# Fitting a minibinder to a peptidoglycan recognition protein

A surface that mixes aromatic rings with opposite charges poses a double problem: a binder has to cover the rings without stranding nearby polar groups away from water. The site in this run, on a peptidoglycan recognition protein family protein from Actinomycetota, was of that kind. It was built largely from loops and presented a tryptophan, a tyrosine and an adjacent arginine and glutamate.

The target sequence, possibly one domain of the protein: MKNWDKLEADKNLILDKHFTGGRSGCKIDKVILHHNGGNLSGEGCYQVWQTREASAHYQVDVNGGVTQLVWDSDTAWHAGNYQANCTSIGIEHADISTNPWRISDACLDNGAHLTAAVCKHYGLGRPQYGKNVFFHKDFSATECPHPSLVPSVTLTCAAPRNGTTR

The starting design, a minibinder of 71 residues: DLDEEDDRDMAGIFRVLPAVEQGRTPSREDRQRAERKLSRDEAAGEGLEQFTPAQLAALRRVAAQARRELR

The predicted pose of the binder on its target:
Amino acid sequence: MKNWDKLEADKNLILDKHFTGGRSGCKIDKVILHHNGGNLSGEGCYQVWQTREASAHYQVDVNGGVTQLVWDSDTAWHAGNYQANCTSIGIEHADISTNPWRISDACLDNGAHLTAAVCKHYGLGRPQYGKNVFFHKDFSATECPHPSLVPSVTLTCAAPRNGTTR
Amino acid sequence: DLDEEDDRDMAGIFRVLPAVEQGRTPSREDRQRAERKLSRDEAAGEGLEQFTPAQLAALRRVAAQARRELR
Repeated sequence: MKNWDKLEADKNLILDKHFTGGRSGCKIDKVILHHNGGNLSGEGCYQVWQTREASAHYQVDVNGGVTQLVWDSDTAWHAGNYQANCTSIGIEHADISTNPWRISDACLDNGAHLTAAVCKHYGLGRPQYGKNVFFHKDFSATECPHPSLVPSVTLTCAAPRNGTTR
Repeated sequence: DLDEEDDRDMAGIFRVLPAVEQGRTPSREDRQRAERKLSRDEAAGEGLEQFTPAQLAALRRVAAQARRELR
């Protein structure tokens, strides 16, 4: 069972391209939430990002498994925004359906735990949308993640992962 | 799809800015990608806030070079 007191994935499958080494002098100050637009595993993300010039730091799959694909100290290409990429951790979430988009309970729960672990690790405080947790669509012209289809914002921002009650 | 095209053009910017900062010449392809993204953001009147003034100046120089190379 994952220990959320540490910021640690279940497995590492680190890309060799489609990220920038370092943070260009920026500090990590936020998490940006994404959905796959499909049902990808960590290995699936790894394969897609071999040819697609994009990446994220973490993938949470349908069973709640967490894969790290870009080291936190490096800049993943996930937000379509230069400054947002330099200052954030990007977390991808697998979908289990379309029309409407949905993520599994396991993915939602562990995605929220991971977000809280990032916030704790970097001293960002409790997860709070608009302060230290954002959607991809907050930084670029995209529907990712669609708010009506992904309830993760409410759970992430309301649910304490470090033992604090809601 | 439109997300893949934007990812490609943003990848150009992610390669151009570090190269310029380090005194290296970006590739022709990455200059063209950066030019396309910059032109869209300038036409829309948004998205430029993601860059510092120095970064934006560097992107504008690279974009002008890319436009000259396409003639």

The binder's first helix lay against target R52, E53, W77 and Y82, while a later loop and the third helix also met Y82. Each candidate was made from the best design so far, called the template, and compared with it. All structures and outcomes here came from computational prediction, and none from experiment.

## 1. R8L

Binder R8, in the first helix, only grazed target E53. With leucine in its place, the candidate underperformed in silico. L8 made the same marginal contact, so the contacts did not explain the loss. Arginine may have helped by offsetting the many acidic residues at this end of the binder.

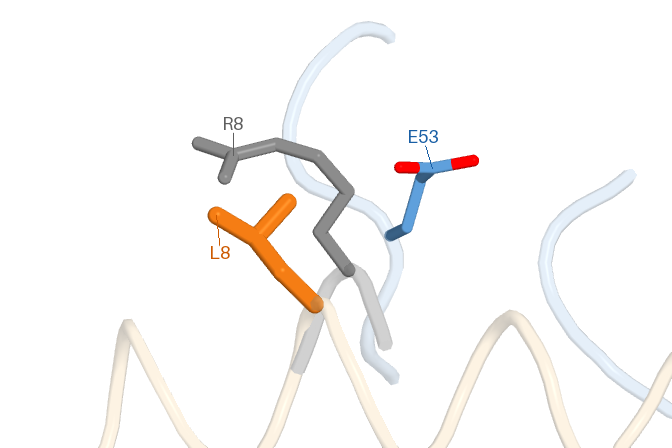
R8L beside target E53, with the old side chain in gray, the new one in orange and the target's residues in blue. These views use one predicted model apiece and draw its polar contacts as dashes; a bond that most other predictions lack is treated as absent in the text.

## 2. R15L

Further along the helix, binder R15 formed a salt bridge with target E53 and rested against W77. Leucine here was predicted to be severely damaging, and the binder could no longer be placed reliably. A branched hydrocarbon probably lacked the reach and polar tip suited to a position between an indole ring and a charged group.

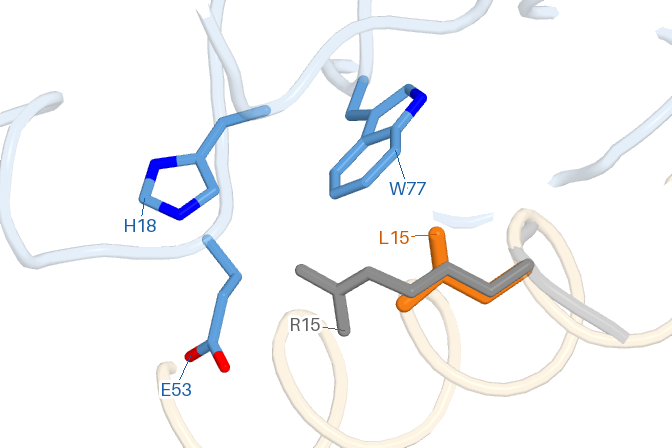
R15L with target H18, E53 and W77.

## 3. F14V+R15D

This pair replaced binder F14, which touched target W77, Y82 and N85, together with R15, the partner of E53 and W77. The candidate was expected to be a far weaker binder, and no dependable bound arrangement emerged. Valine removed a broad ring and aspartate put a short acid near E53, but their separate costs could not be told apart.

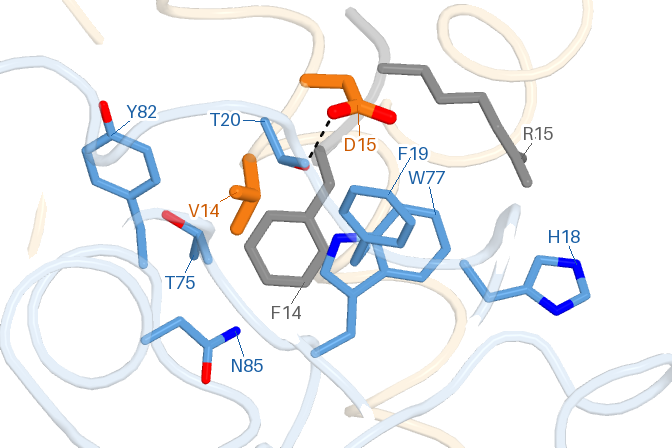
F14V+R15D among target residues including H18, W77, Y82 and N85.

## 4. Q50F

From a binder loop, Q50 lay against target N81 and Y82 and hydrogen-bonded to the Y82 backbone. The predicted effect of phenylalanine was negative. F50 touched target N81 and F139, and binder M10 gained contact with Y82, but the hydrogen bond was gone. The new nonpolar contacts apparently did not repay that loss.

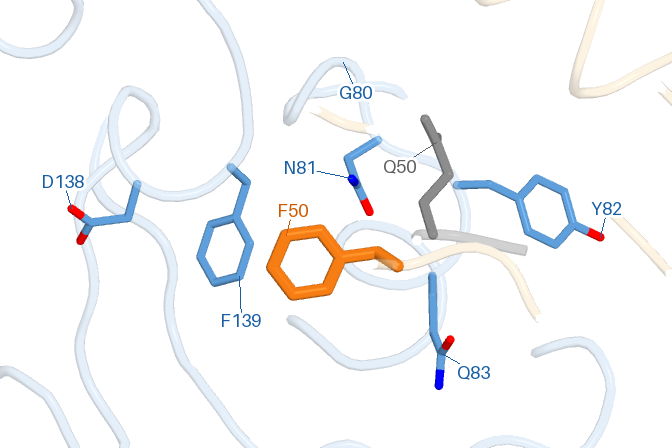
Q50F with the surrounding target residues, including N81, Y82 and F139.

## 5. L17R

Binder L17, on the first helix, leaned on target Y82. The arginine candidate underperformed badly in silico, leaving its position on the target uncertain. Most likely a charged group was a poor substitute for leucine in the nonpolar surroundings of the tyrosine ring.

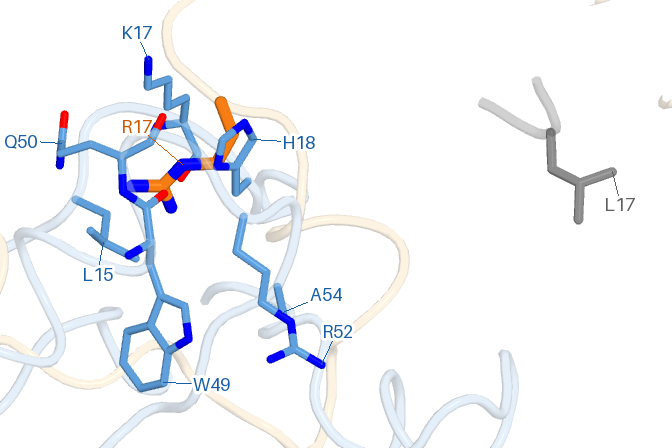
The L17R variant laid onto the earlier design's pose, with target residues including H18, W49 and R52.

## 6. A11F

The methyl group of binder A11, also on the first helix, sat against target E53 and W77. Enlarging it to phenylalanine had a strongly negative predicted effect. No trustworthy complex was obtained, which suggested that the helix approached the target too closely here to admit a ring.

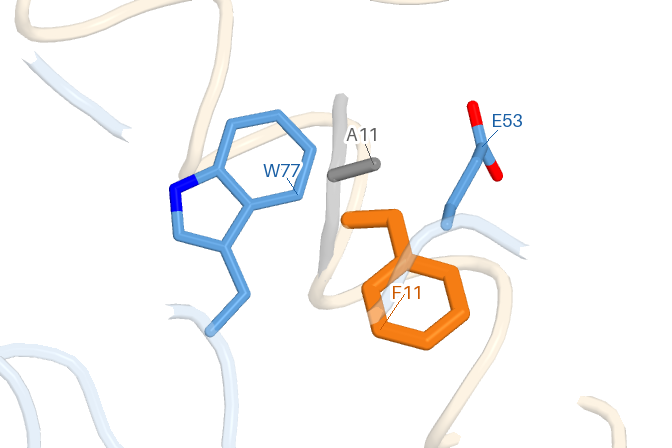
A11F with target E53 and W77.

## 7. A11L

Leucine, smaller than phenylalanine and not aromatic, was next to replace binder A11 against target E53 and W77. It too was expected to give a much weaker binder, again without a well-defined placement. Together, the two substitutions implied that space mattered more here than added hydrophobic surface.

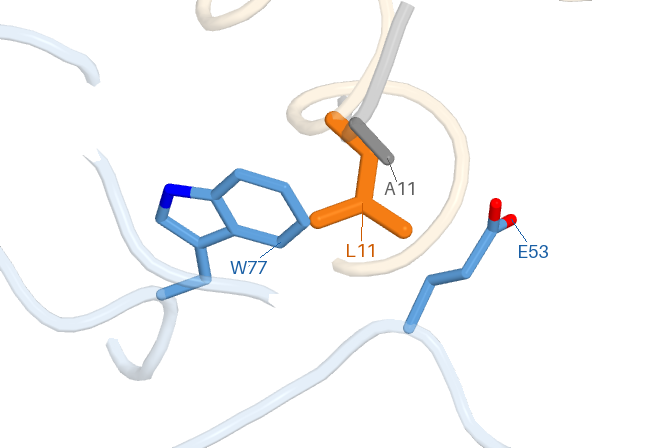
A11L with target E53 and W77.

## 8. E4D+D7E

Two acids early in the first helix exchanged lengths. Binder E4 had touched target R52, while D7 had formed a salt bridge with R52 and contacted A54. The candidate outperformed the starting design in silico and became the template.

D4 made no persistent target contact, whereas E7 both lay along R52 and kept the salt bridge. Farther away, binder P18 came against target T20. The extra methylene at position 7 may have let one side chain supply both charge pairing and packing, although neither mutation was tested alone.

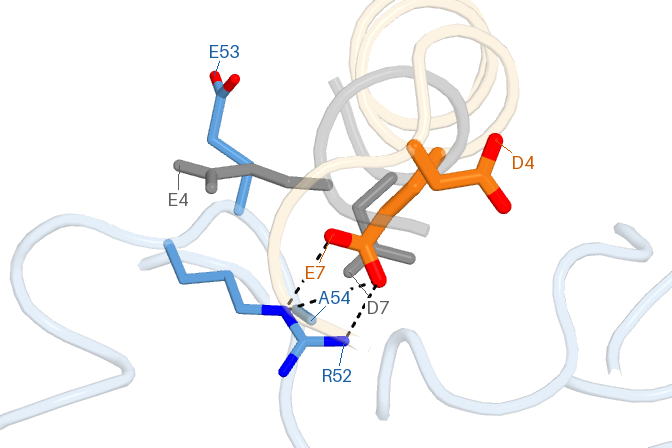
E4D+D7E with target R52, E53 and A54.

## 9. L2F

Binder L2, in the N-terminal loop, had no lasting contact with the target. Phenylalanine was predicted to be tolerated but brought no clear gain, so the template kept leucine. The ring just brushed target A141, probably too lightly to matter.

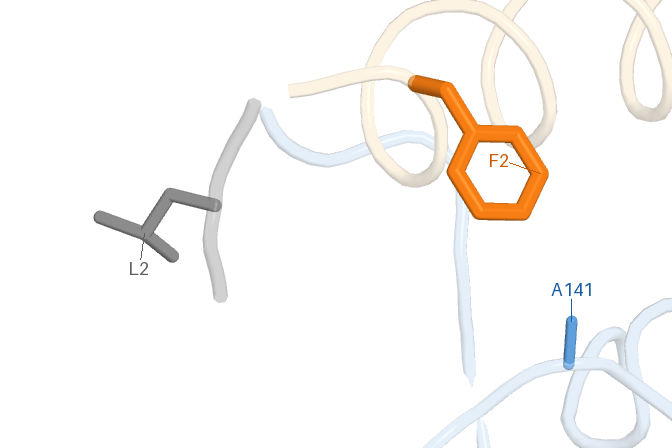
L2F near target A141, with the old binder laid onto the new pose.

## 10. D3P

Proline replaced binder D3, a loop residue just ahead of the first helix with no regular partner on the target. The mutation was predicted to be advantageous and was carried forward. P3 did not engage the target either, so direct contacts offered no explanation. Proline may have restrained the entry into the helix, or removing an acid may have eased repulsion within this acidic stretch.

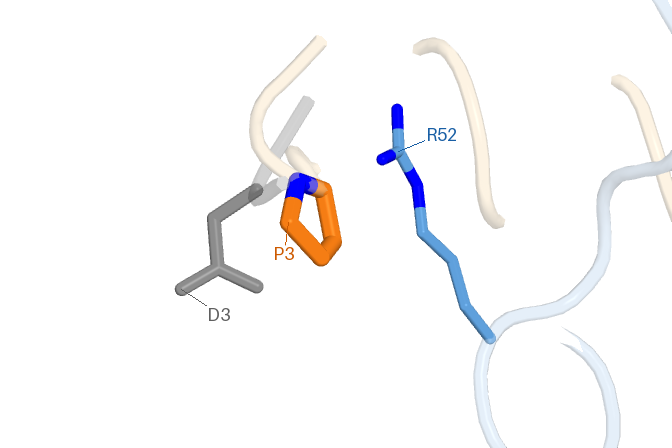
D3P with target R52.

## 11. F14Y

In the current template, binder F14 rested against target W77 and Y82, and the mutation added a hydroxyl to its ring. This candidate was expected to be a stronger binder and took over as the template.

Y14 retained the aromatic contacts and hydrogen-bonded to target N85, while binder I13 regained the contact with Y82 seen in the starting design. Tyrosine plausibly suited the site because it reached a polar partner without giving up any ring surface.

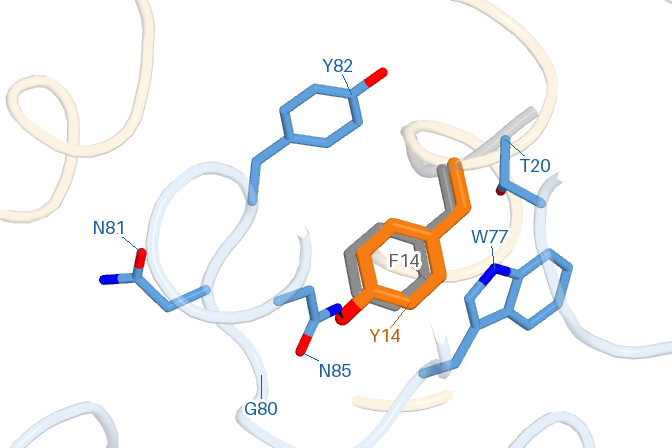
F14Y among target residues including W77, Y82 and N85.

## 12. L2R

By now binder L2 lightly skimmed target S140 and T142. Changing it to arginine left the prediction essentially unchanged, and the mutation was not kept. R2 found no stable partner, consistent with a peripheral position that was largely indifferent to its side chain.

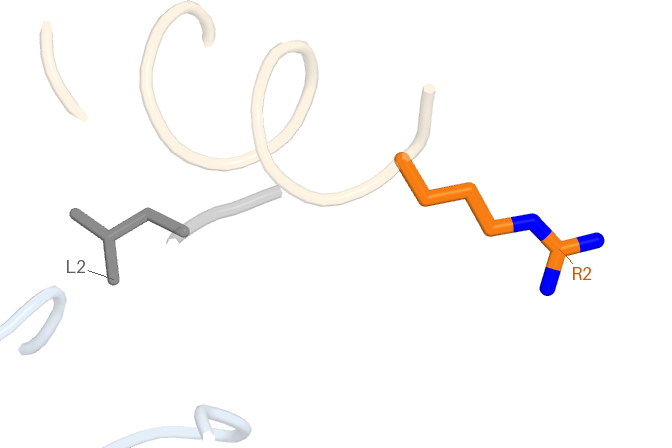
L2R with the old binder laid onto the new pose and no target residue near enough to be drawn.

## 13. F51V

Binder F51, in the loop beside Q50, set its ring against target Y82. Valine was predicted to be highly damaging. V51 scarcely reached Y82 and Q83, binder Q50 lost its hydrogen bond to the Y82 backbone, and I13 lost contact with Y82. Even binder E7 shifted its packing from target R52 to E53. The large ring therefore seemed to help seat the whole binder.

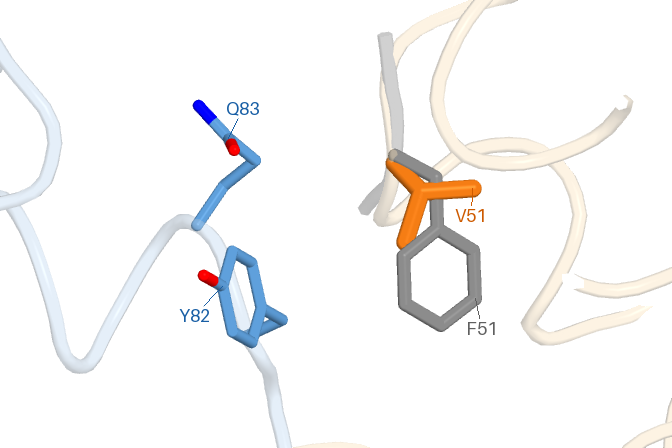
F51V with target Y82 and Q83.

## 14. R15E

This mutation reversed the charge of binder R15, which still paired with target E53 and lay against W77. The candidate underperformed in silico. E15 kept the W77 contact but lost the salt bridge. Binder E7 and I13 also stopped packing against target R52 and Y82, respectively, and a hydrogen bond between the backbones of binder Q50 and target Q83 disappeared. Glutamate's unbranched stem probably preserved part of arginine's role, while its charge was ill suited to E53.

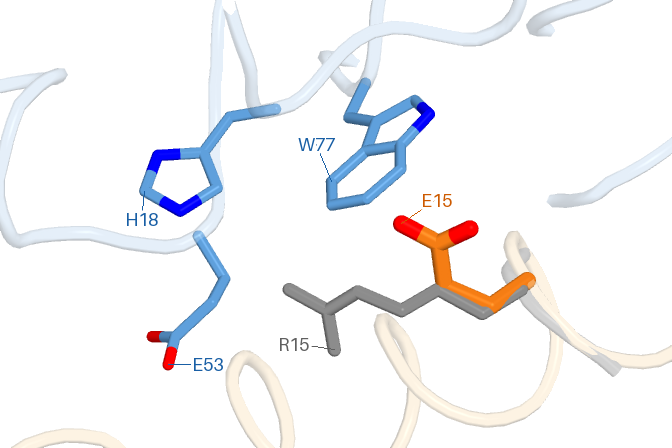
R15E with target H18, E53 and W77.

## 15. R15T

Threonine put a short, neutral side chain where binder R15 had met target E53 and W77. The predicted effect was large and negative.

T15 formed no salt bridge and hardly reached W77, and binder E7, I13 and Q50 lost the same contacts as with glutamate. Binder Y14 gained a hydrogen bond to the target's G80 backbone and packing against N85, without rescuing the design. Since glutamate cost less despite its charge, reach toward W77 probably mattered alongside the salt bridge. Threonine's low helix propensity may have added to the penalty.

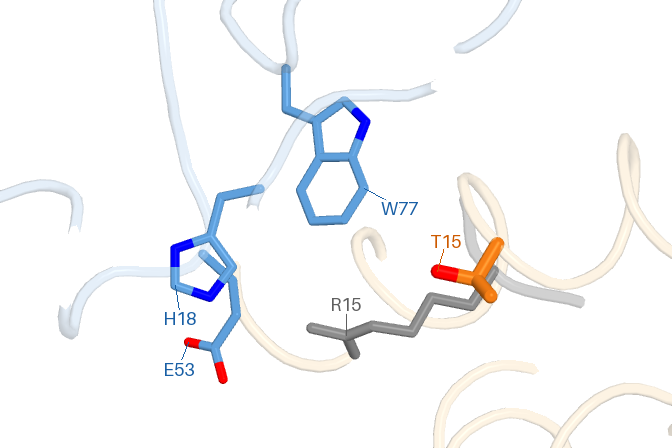
R15T with target H18, E53 and W77.

## 16. D1Y

At the binder's N-terminus, D1 used its backbone to hydrogen-bond with target T142. The tyrosine candidate performed about as well as the template in silico and was not adopted. Y1 lay against target R52 instead, perhaps trading one modest interaction for another at a mobile chain end.

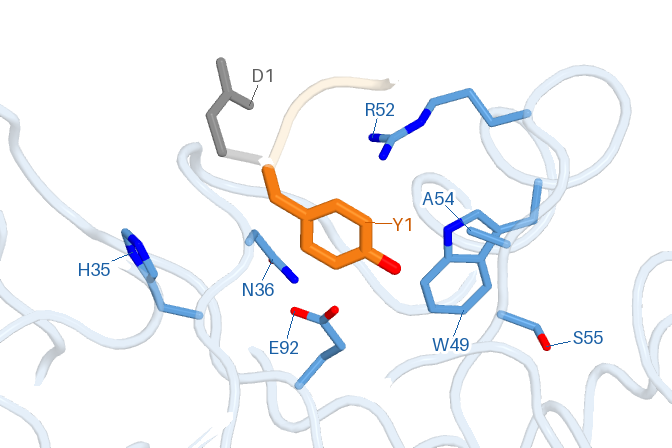
D1Y among target residues including W49, R52 and A54.

## The final design

The best design was candidate 11, carrying D3P+E4D+D7E+F14Y. It far outperformed the starting design in silico, and its interface was predicted with confidence.

Its sequence: DLPDEDERDMAGIYRVLPAVEQGRTPSREDRQRAERKLSRDEAAGEGLEQFTPAQLAALRRVAAQARRELR

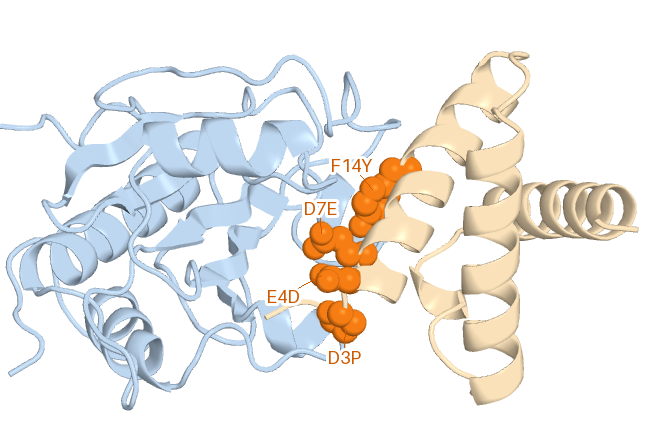
The whole final complex, with the target in pale blue, the binder in pale orange and the side chains that differ from the start as orange spheres.

## What this target wants from a binder

The predictions favored a helix held close against target W77 and E53. That called for a small residue at binder position 11, an arginine at 15 to span the ring and the acid, and an aromatic at 14, preferably tyrosine, to touch target W77 and Y82 while hydrogen-bonding to N85. Binder R33 also paired with E53, and an acid at position 7 paired with target R52, with E7 favored in combination with D4.

Target Y82 was the other focus, surrounded by binder I13, Y14, L17, Q50, F51 and Q55. Here the predictions preferred nonpolar leucine at 17, hydrogen-bonding glutamine at 50 and a large ring at 51. At the periphery, proline was favored at position 3, while positions 1 and 2 accepted the substitutions tried.

The changes to avoid, by these predictions, were bulk at binder position 11, a shorter or acidic side chain at 15, arginine at 17, leucine at 8, a ring in place of the amide at 50, and a small side chain at 51.